# A minibinder against a Lokiarchaeota Longin domain protein

The target was a FUZ/MON1/HPS1 first Longin domain-containing protein from Candidatus Lokiarchaeota archaeon.

Target sequence: MPVLEDLWVFTDHGTPVIDFSKKGSVDKSLLGCAISAIELFSQKVSGKKIKAFNVGNNKFSCIPCLDEKIILVIKSSSDTNDKTVRKIGKIISKIFEKMFTIGDIEKWNGDLSFFDEFKSKLDLYFRMGDL

Starting binder: NISEEEFAEFLKEAEDKDFPPEIKKAIKRMLRQYKDKPKGFKIVKLLMEALKGKISVEEFFKLFEEAFGMKIEFD

A model of the two together, with the target as the first chain:
């Protein structure tokens, strides 16, 4: 059974490009901003890399993609096996990296339809019960 | 709401401060992206204070964790 409750994909500046979450689950603009601020400060000042953060019983696992130009965030229960969540995240990251380059992200004009094929591939993967 | 005058002051501060070029670029993008989103803008202001050295690394993460009710895990 899939353990992934919600999935977001953000640029390194916090712009959401994919939102596979339940409506009202999280304010995704605030989530993206928080992740971007923490990542910028961690990488450029402290040298630490963020693995995840916990809010109550929810865990938000952060998986870098495209040399950290993209950050995947997976919401799961805090009781969920971390190895399983990160394995799923790496599969999703590889799918994304097969479809897009860093140059594609840097040239992106903000039109969310640019990511429609990737979204369709994830929808199929969810329907097969693998996520 | 942040006024246009107040926003311009933060942009000028980000440009004038001796930050590495890639950090200046990121901060200015975040300021523009969140100027109409008060909670997000507070995060950007906190980040700027930390980057100026006014708060320590430990203080930044502690304040962030307390403000958002989160516990951060590092690799």
């Amino acid at each position: 059974m899939p353990v992934l409750e919600d999935l977001w994909v953000f640029t390194d500046h916090g712009t959401p490009v994919i939102d596979f979450s339940k409506k009202g689950s999280v304010d995704k603009s605030l989530l993206g901003c928080a992740i971007s601020a923490i990542e910028l400060f961690s990488q450029k000042v402290s040298g630490k890399k963020i693995k995840a953060f916990n809010v109550g019983n929810n865990k938000f696992s952060c998986i870098p993609c495209l040399d950290e130009k993209i950050i995947l965030v997976i919401k799961s229960s805090s009781d969920t096996n971390d190895k399983t969540v990160r394995k799923i995240g790496k599969i999703i990251s590889k799918i994304f990296e097969k479809m897009f380059t860093i140059g594609d992200i840097e040239k992106w004009n903000g039109d969310l339809s640019f990511f429609d094929e990737f979204k369709s591939k994830l929808d199929l993967y969810f329907r097969m019960g693998d996520l | 709401n942040i006024s246009e005058e107040e926003f311009a002051e933060f942009l000028k501060e980000a440009e004038d401060k001796d930050f590495p070029p890639e950090i200046k670029k990121a901060i200015k993008r975040m300021l523009r992206q969140y100027k109409d989103k008060p909670k997000g803008f507070k995060i950007v202001k906190l980040l700027m204070e930390a980057l100026k050295g006014k708060i320590s690394v430990e203080e930044f993460f502690k304040l962030f964790e307390e403000a958002f009710g989160m516990k951060i895990e590092f690799d």

All structures and binding effects described here were predicted by computation, and none is an experimental finding.

## The strand end and helix 3

The first step was D75->N at the binder's C terminus, where the aspartate made a backbone hydrogen bond with target K49. Compared with the running best, the substitution was predicted to preserve affinity, and it was not kept. Asparagine retained the bond and added contact with target K51. A main-chain interaction probably depended little on the side chain's charge.

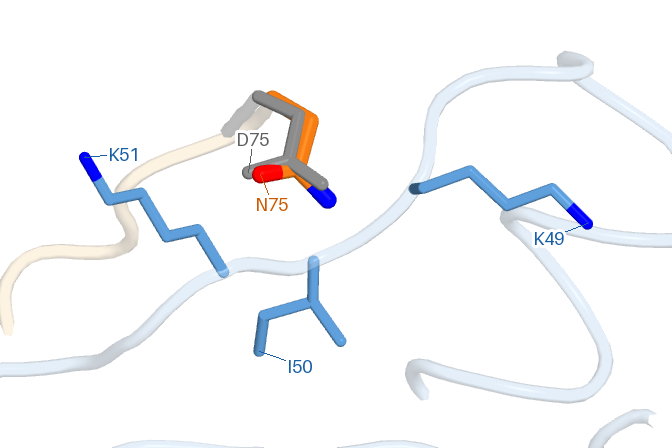
D75->N beside target K49, I50 and K51, with the old side chain gray, the new one orange and target residues blue. Each close-up shows one of several predicted models, with close polar atoms joined by dashes; the text counts only contacts that most of the models share.

L51->V shortened a helix 3 side chain that rested on target F41 and V45. The computed outcome was flat for binding, and the running best stood. Valine only grazed those residues, suggesting that the leucine's reach contributed little.

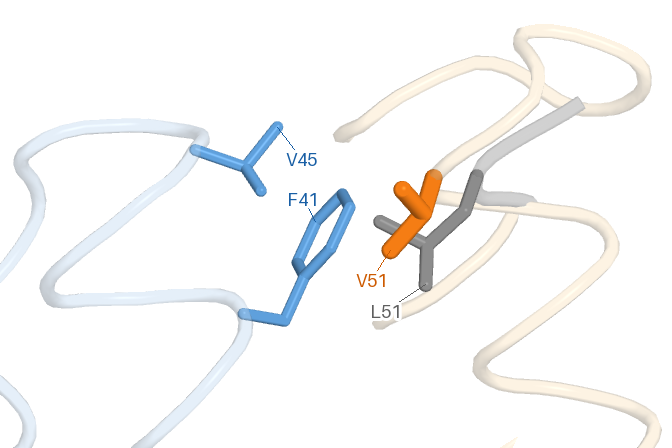
L51->V with target F41 and V45.

G40->A added a methyl group in helix 3, where glycine scarcely reached target L30 and C33. Predicted binding was stronger, and this became the running best. Alanine settled against target C33, and binder Y34 gained a hydrogen bond to the backbone of target H13. The methyl probably filled a small gap, and alanine also favors a helix more than glycine does.

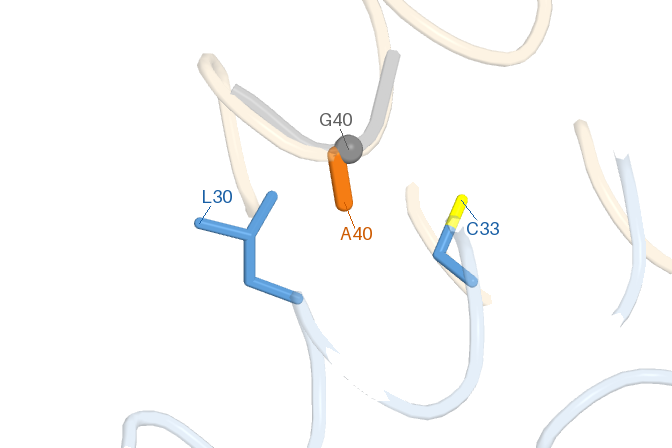
G40->A with target L30 and C33.

One turn along, I43->L altered a residue lying against target C33 and A34. The substitution was predicted to reduce affinity and was dropped. Leucine kept those contacts and also reached target L30, so its local contacts did not explain the decline. Isoleucine's branching near the backbone may simply have fitted better.

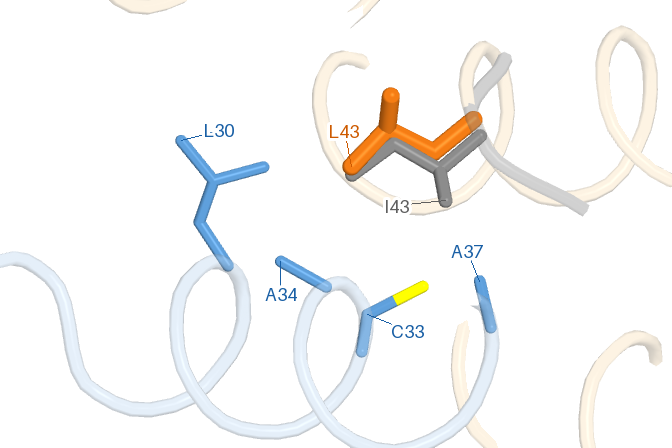
I43->L with target L30, C33, A34 and A37.

## The H13 loop and the target's helical face

R29->E reversed the charge of a helix 2 residue that leaned on target H13. Computed against the running best, the outcome was negative for binding, and arginine stayed. Glutamate formed a hydrogen bond to the histidine but gave up the packing. Its negative charge may also have been unwelcome near target D12.

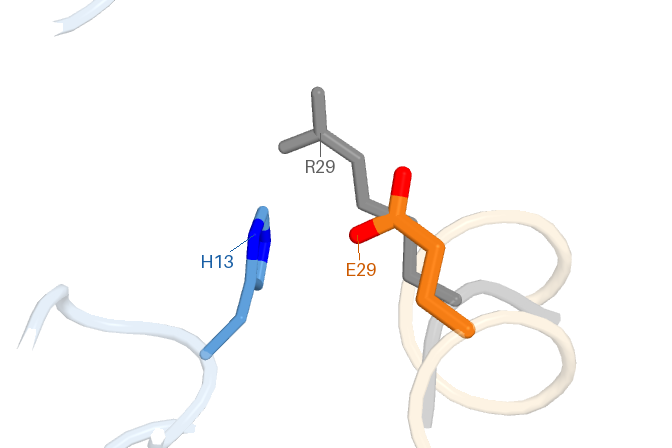
R29->E beside target H13.

A50->P replaced a helix 3 alanine touching target F41. Modelled binding was weaker, and the substitution was discarded. Proline still touched F41, but binder Y34 lost its bond to target H13. Because proline cannot donate a backbone hydrogen bond, strain in the helix was a plausible cause.

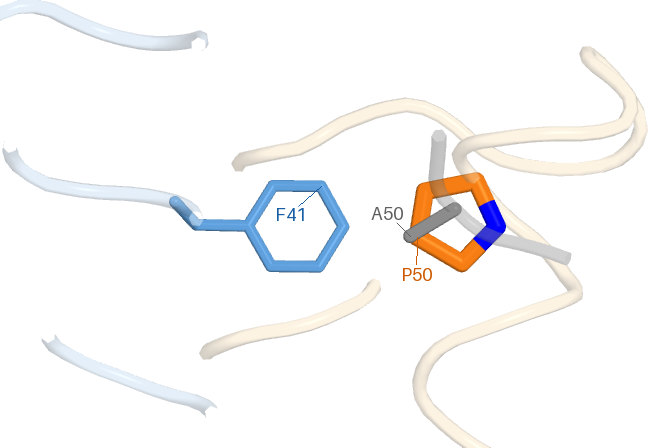
A50->P beside target F41.

F64->Y added a hydroxyl to a helix 4 ring seated against target A34 and I38. Relative to the running best, it was predicted to lower affinity and was not adopted. Tyrosine kept both contacts and bonded to the backbone of target A34, while binder Y34 lost its bond to target H13. The new bond probably did not repay the cost of placing a polar group in nonpolar surroundings.

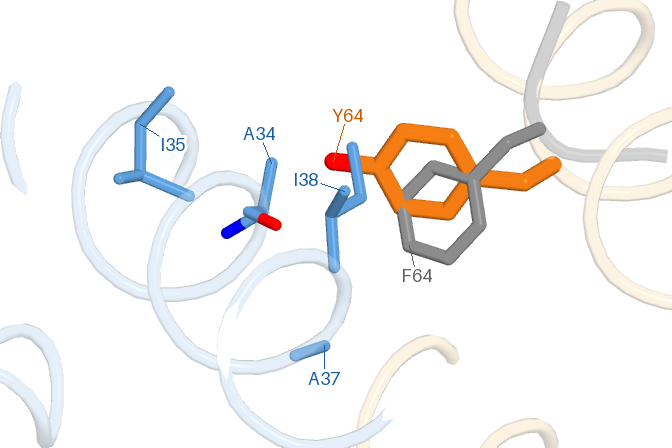
F64->Y with target A34, I35, A37 and I38.

## The binder's strand and N terminus

F74->L exchanged a ring in the binder's strand that contacted target K48, K49 and I50. The computed outcome was positive for binding, and the running best now carried L74 alongside A40. Leucine held on to K48 and I50, while binder L51 gained contact with target K44 and binder M70 with target A34. The smaller side chain may have let the binder seat more comfortably.

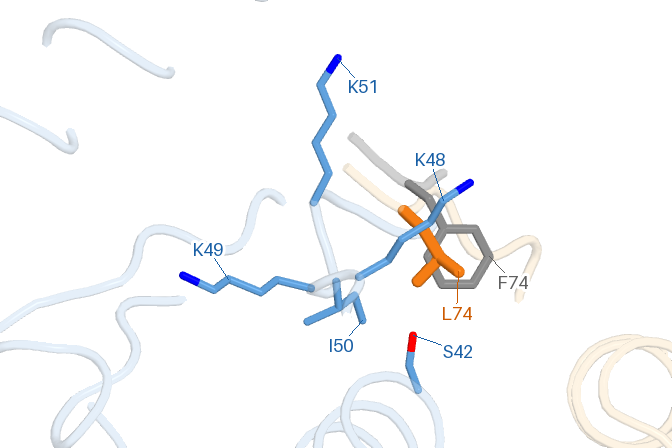
F74->L with target S42 and K48 through K51.

K71->A trimmed a strand residue whose backbone paired with target N54. Predicted binding was about the same, and lysine was retained. The pairing survived with alanine, suggesting that the main chain did the work here.

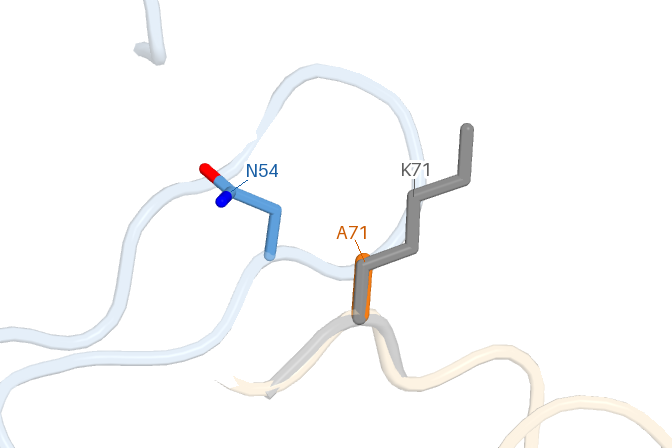
K71->A beside target N54.

N1->S changed the binder's first residue, which had no lasting contact with the target. It was predicted to leave affinity essentially unchanged and was not carried forward. Serine likewise stayed clear of the target, the likely reason for the lack of effect.

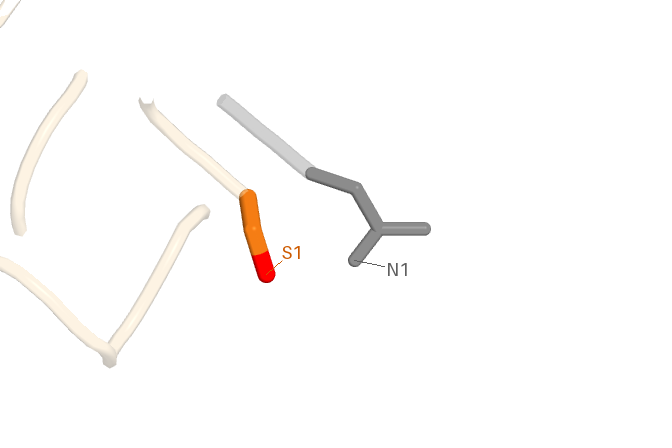
N1->S, with no target residue near enough to show.

## Helices 2 and 4

The next step combined Y34->P and V57->L. In helix 2, Y34 hydrogen-bonded to the backbone of target G14 and C33 and lay against S29 and C33; in helix 4, V57 touched target F41 and V45. The computed outcome was strongly negative for binding, and neither was kept. Leucine preserved the valine's contacts, but proline made no stable contact, and binder Q33 lost its bond to target T15. Losing the tyrosine and disturbing helix 2 seemed the likelier cause, although this step could not separate the substitutions.

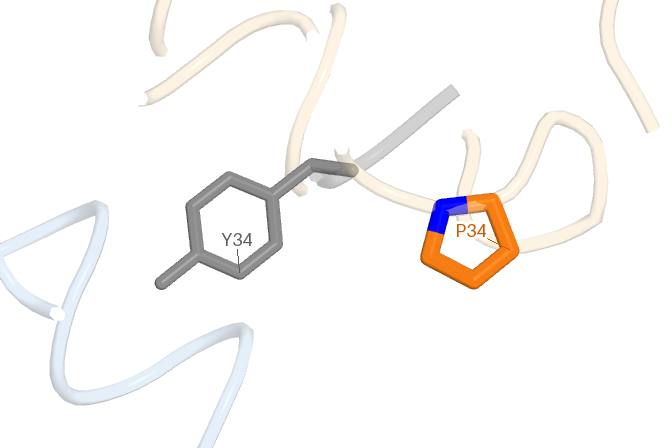
Y34->P, with the old binder laid onto the new pose and no target residue near enough to show.

A26->G removed a helix 2 methyl that met target L40. Modelled binding was much the same, so alanine remained. Glycine hardly reached L40, implying that this small contact was dispensable.

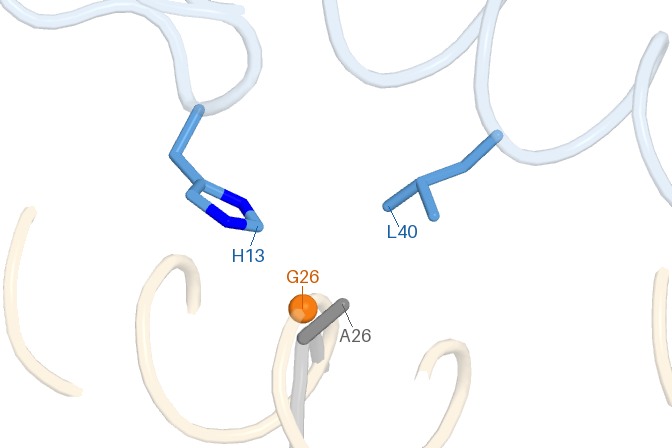
A26->G with target H13 and L40.

F64->Y was then paired with K71->R, altering the ring against target A34 and I38 and the strand residue bonded to target N54. Together they were predicted to reduce affinity sharply, and both were dropped. Tyrosine kept the packing, this time without a hydrogen bond, and arginine added contact with N54. An unsatisfied hydroxyl would fit the earlier decline with tyrosine, but arginine was never tried alone and may have shared the blame.

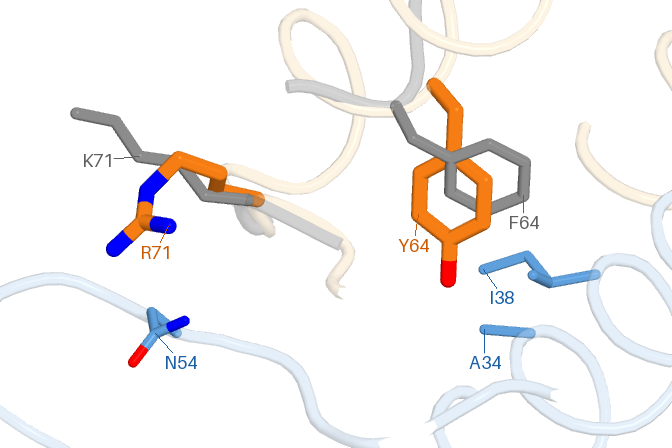
F64->Y and K71->R with target A34, I38 and N54.

I27->L and M30->R came together in helix 2. I27 had no persistent target contact, whereas M30 lay over target S36 and A37. The computed outcome was positive for binding, and both entered the running best. L27 remained out of contact, while R30 left the methionine's partners to lie against target H13 and hydrogen-bond to the backbone of D12. Arginine's long, hydrogen-donating side chain plausibly suited that polar loop, though an indirect contribution from leucine could not be excluded.

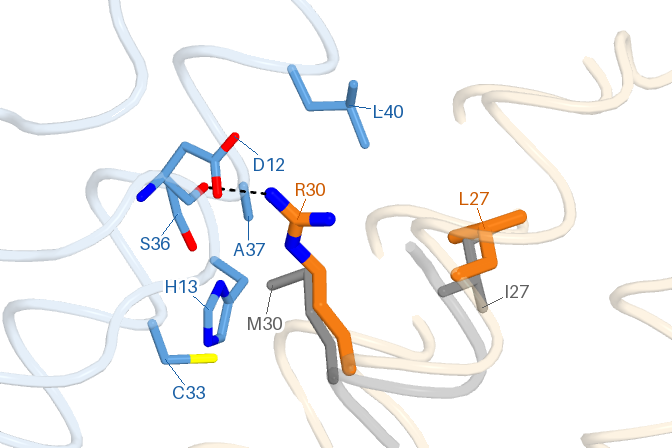
I27->L and M30->R with target D12, H13, C33, S36, A37 and L40.

F64->A removed the ring that covered target A34 and I38. Predicted binding was far weaker, and phenylalanine stayed. Alanine reached only I38, and new contacts from binder F61 and F68 to that patch evidently did not compensate. Together with the tyrosine results, this suggested a site needing both bulk and a nonpolar tip.

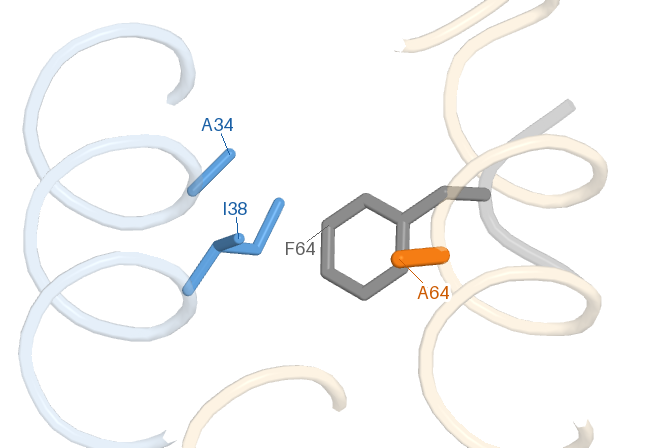
F64->A with target A34 and I38.

N1->S returned with Y34->H. N1 lay away from the target, while Y34 now bonded to the backbone of target H13 and G14 and rested on C33. The pair was predicted to reduce affinity greatly and was discarded. Histidine kept the H13 bond and the C33 contact but missed G14, and binder K37 lost its bond to target S29. Since N1->S alone had been neutral earlier, histidine was the probable cause, perhaps because it was too short to reproduce the tyrosine's bonding.

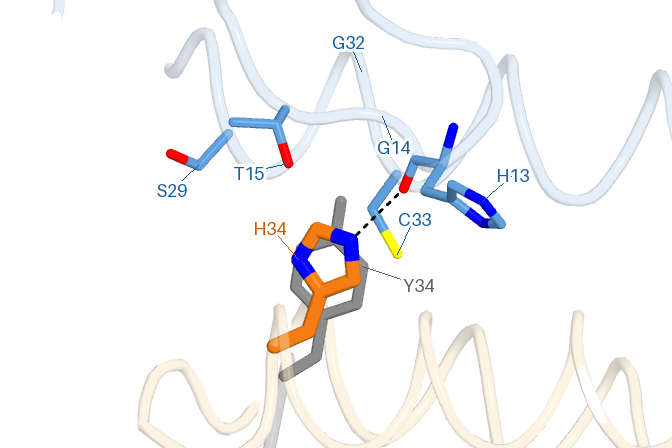
Y34->H with target H13, G14, T15, S29, G32 and C33.

F68->V shrank a helix 4 residue that touched target L30. Computed against the running best, the outcome was positive for binding, and the substitution was carried forward. Valine contacted target A34 and F53 instead. Binder F61 gained target I38 and S46, and binder R30 bonded to target S36, though a few nonpolar contacts elsewhere lapsed. A compact side chain may have allowed helix 4 to settle into a better position.

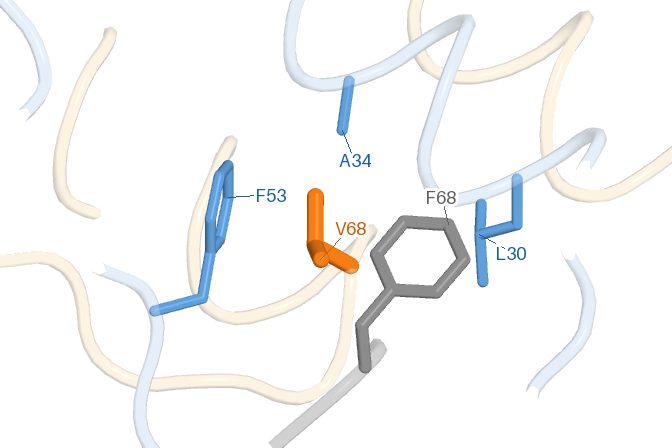
F68->V with target L30, A34 and F53.

## Helices 3 and 4 at the edge of the interface

K45->Q neutralized a helix 3 residue with no regular target partner. Predicted binding was about the same, and lysine was kept. Glutamine found no partner either, so the charge here appeared to matter little.

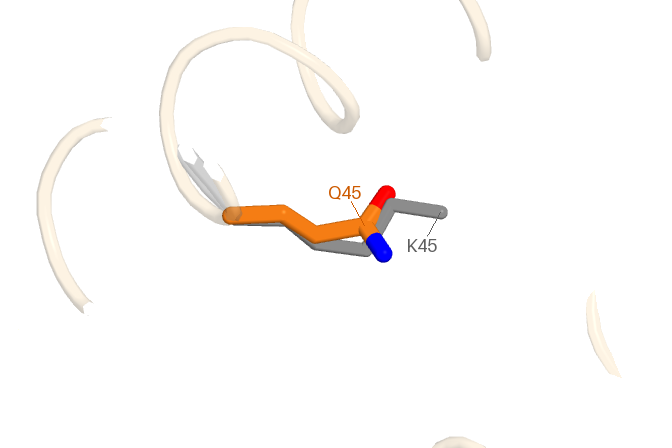
K45->Q, with no target residue near enough to show.

V57->A reduced a helix 4 side chain touching target F41. Compared with the running best, it was predicted to preserve affinity and was not adopted. Alanine still reached F41, suggesting that a methyl was enough.

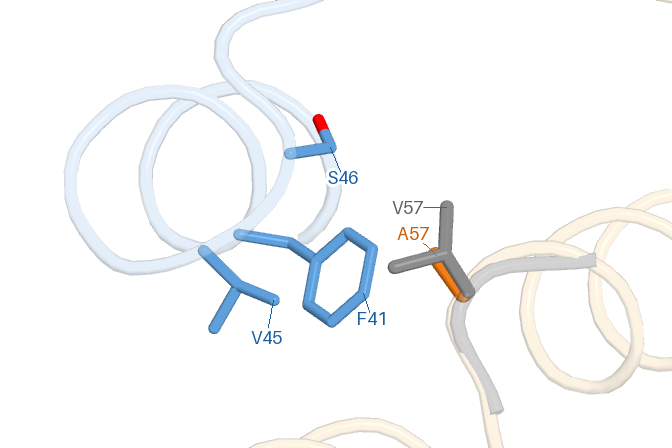
V57->A with target F41, V45 and S46.

## The interface as a whole

The best design overall carried I27->L, M30->R, G40->A, F68->V and F74->L. It was predicted to bind far better than the starting design, with a confidently modelled interface.

Final binder: NISEEEFAEFLKEAEDKDFPPEIKKALKRRLRQYKDKPKAFKIVKLLMEALKGKISVEEFFKLFEEAVGMKIELD

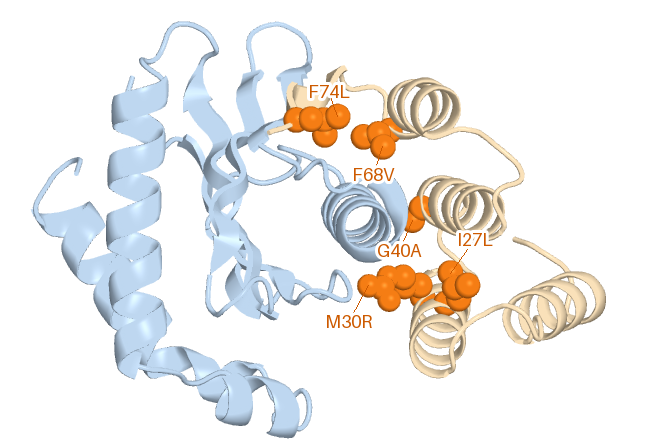
The final complex, with the target pale blue, the binder pale orange and side chains that differ from the start as orange spheres.

The predictions favored a well-fitted nonpolar surface over the target helix bearing C33, A34, A37, I38 and F41. Binder F64 was central, needing a large ring without a polar tip, and binder L47, F60 and F61 surrounded target F41, though they were never varied. Elsewhere fit counted for more than size: alanine was preferred at binder position 40, isoleucine at 43, valine at 68 and leucine at 74.

At the target's D12 to T15 loop, the predictions favored long side chains able to donate hydrogen bonds: tyrosine at binder position 34, arginine at 29 and, with L27 alongside, arginine at 30. On the opposite flank, the binder's strand paired with the target backbone between K49 and N54, and binder E73 formed a salt bridge with target K59. Binder positions 1, 26, 45, 51, 57, 71 and 75 tolerated the single substitutions tried.

The models argued against proline in the contacting helices, an acid at binder position 29, and tyrosine or alanine in place of F64. Designs that replaced Y34 also fared poorly, and a new hydrogen bond or extra contact did not by itself guarantee stronger predicted binding.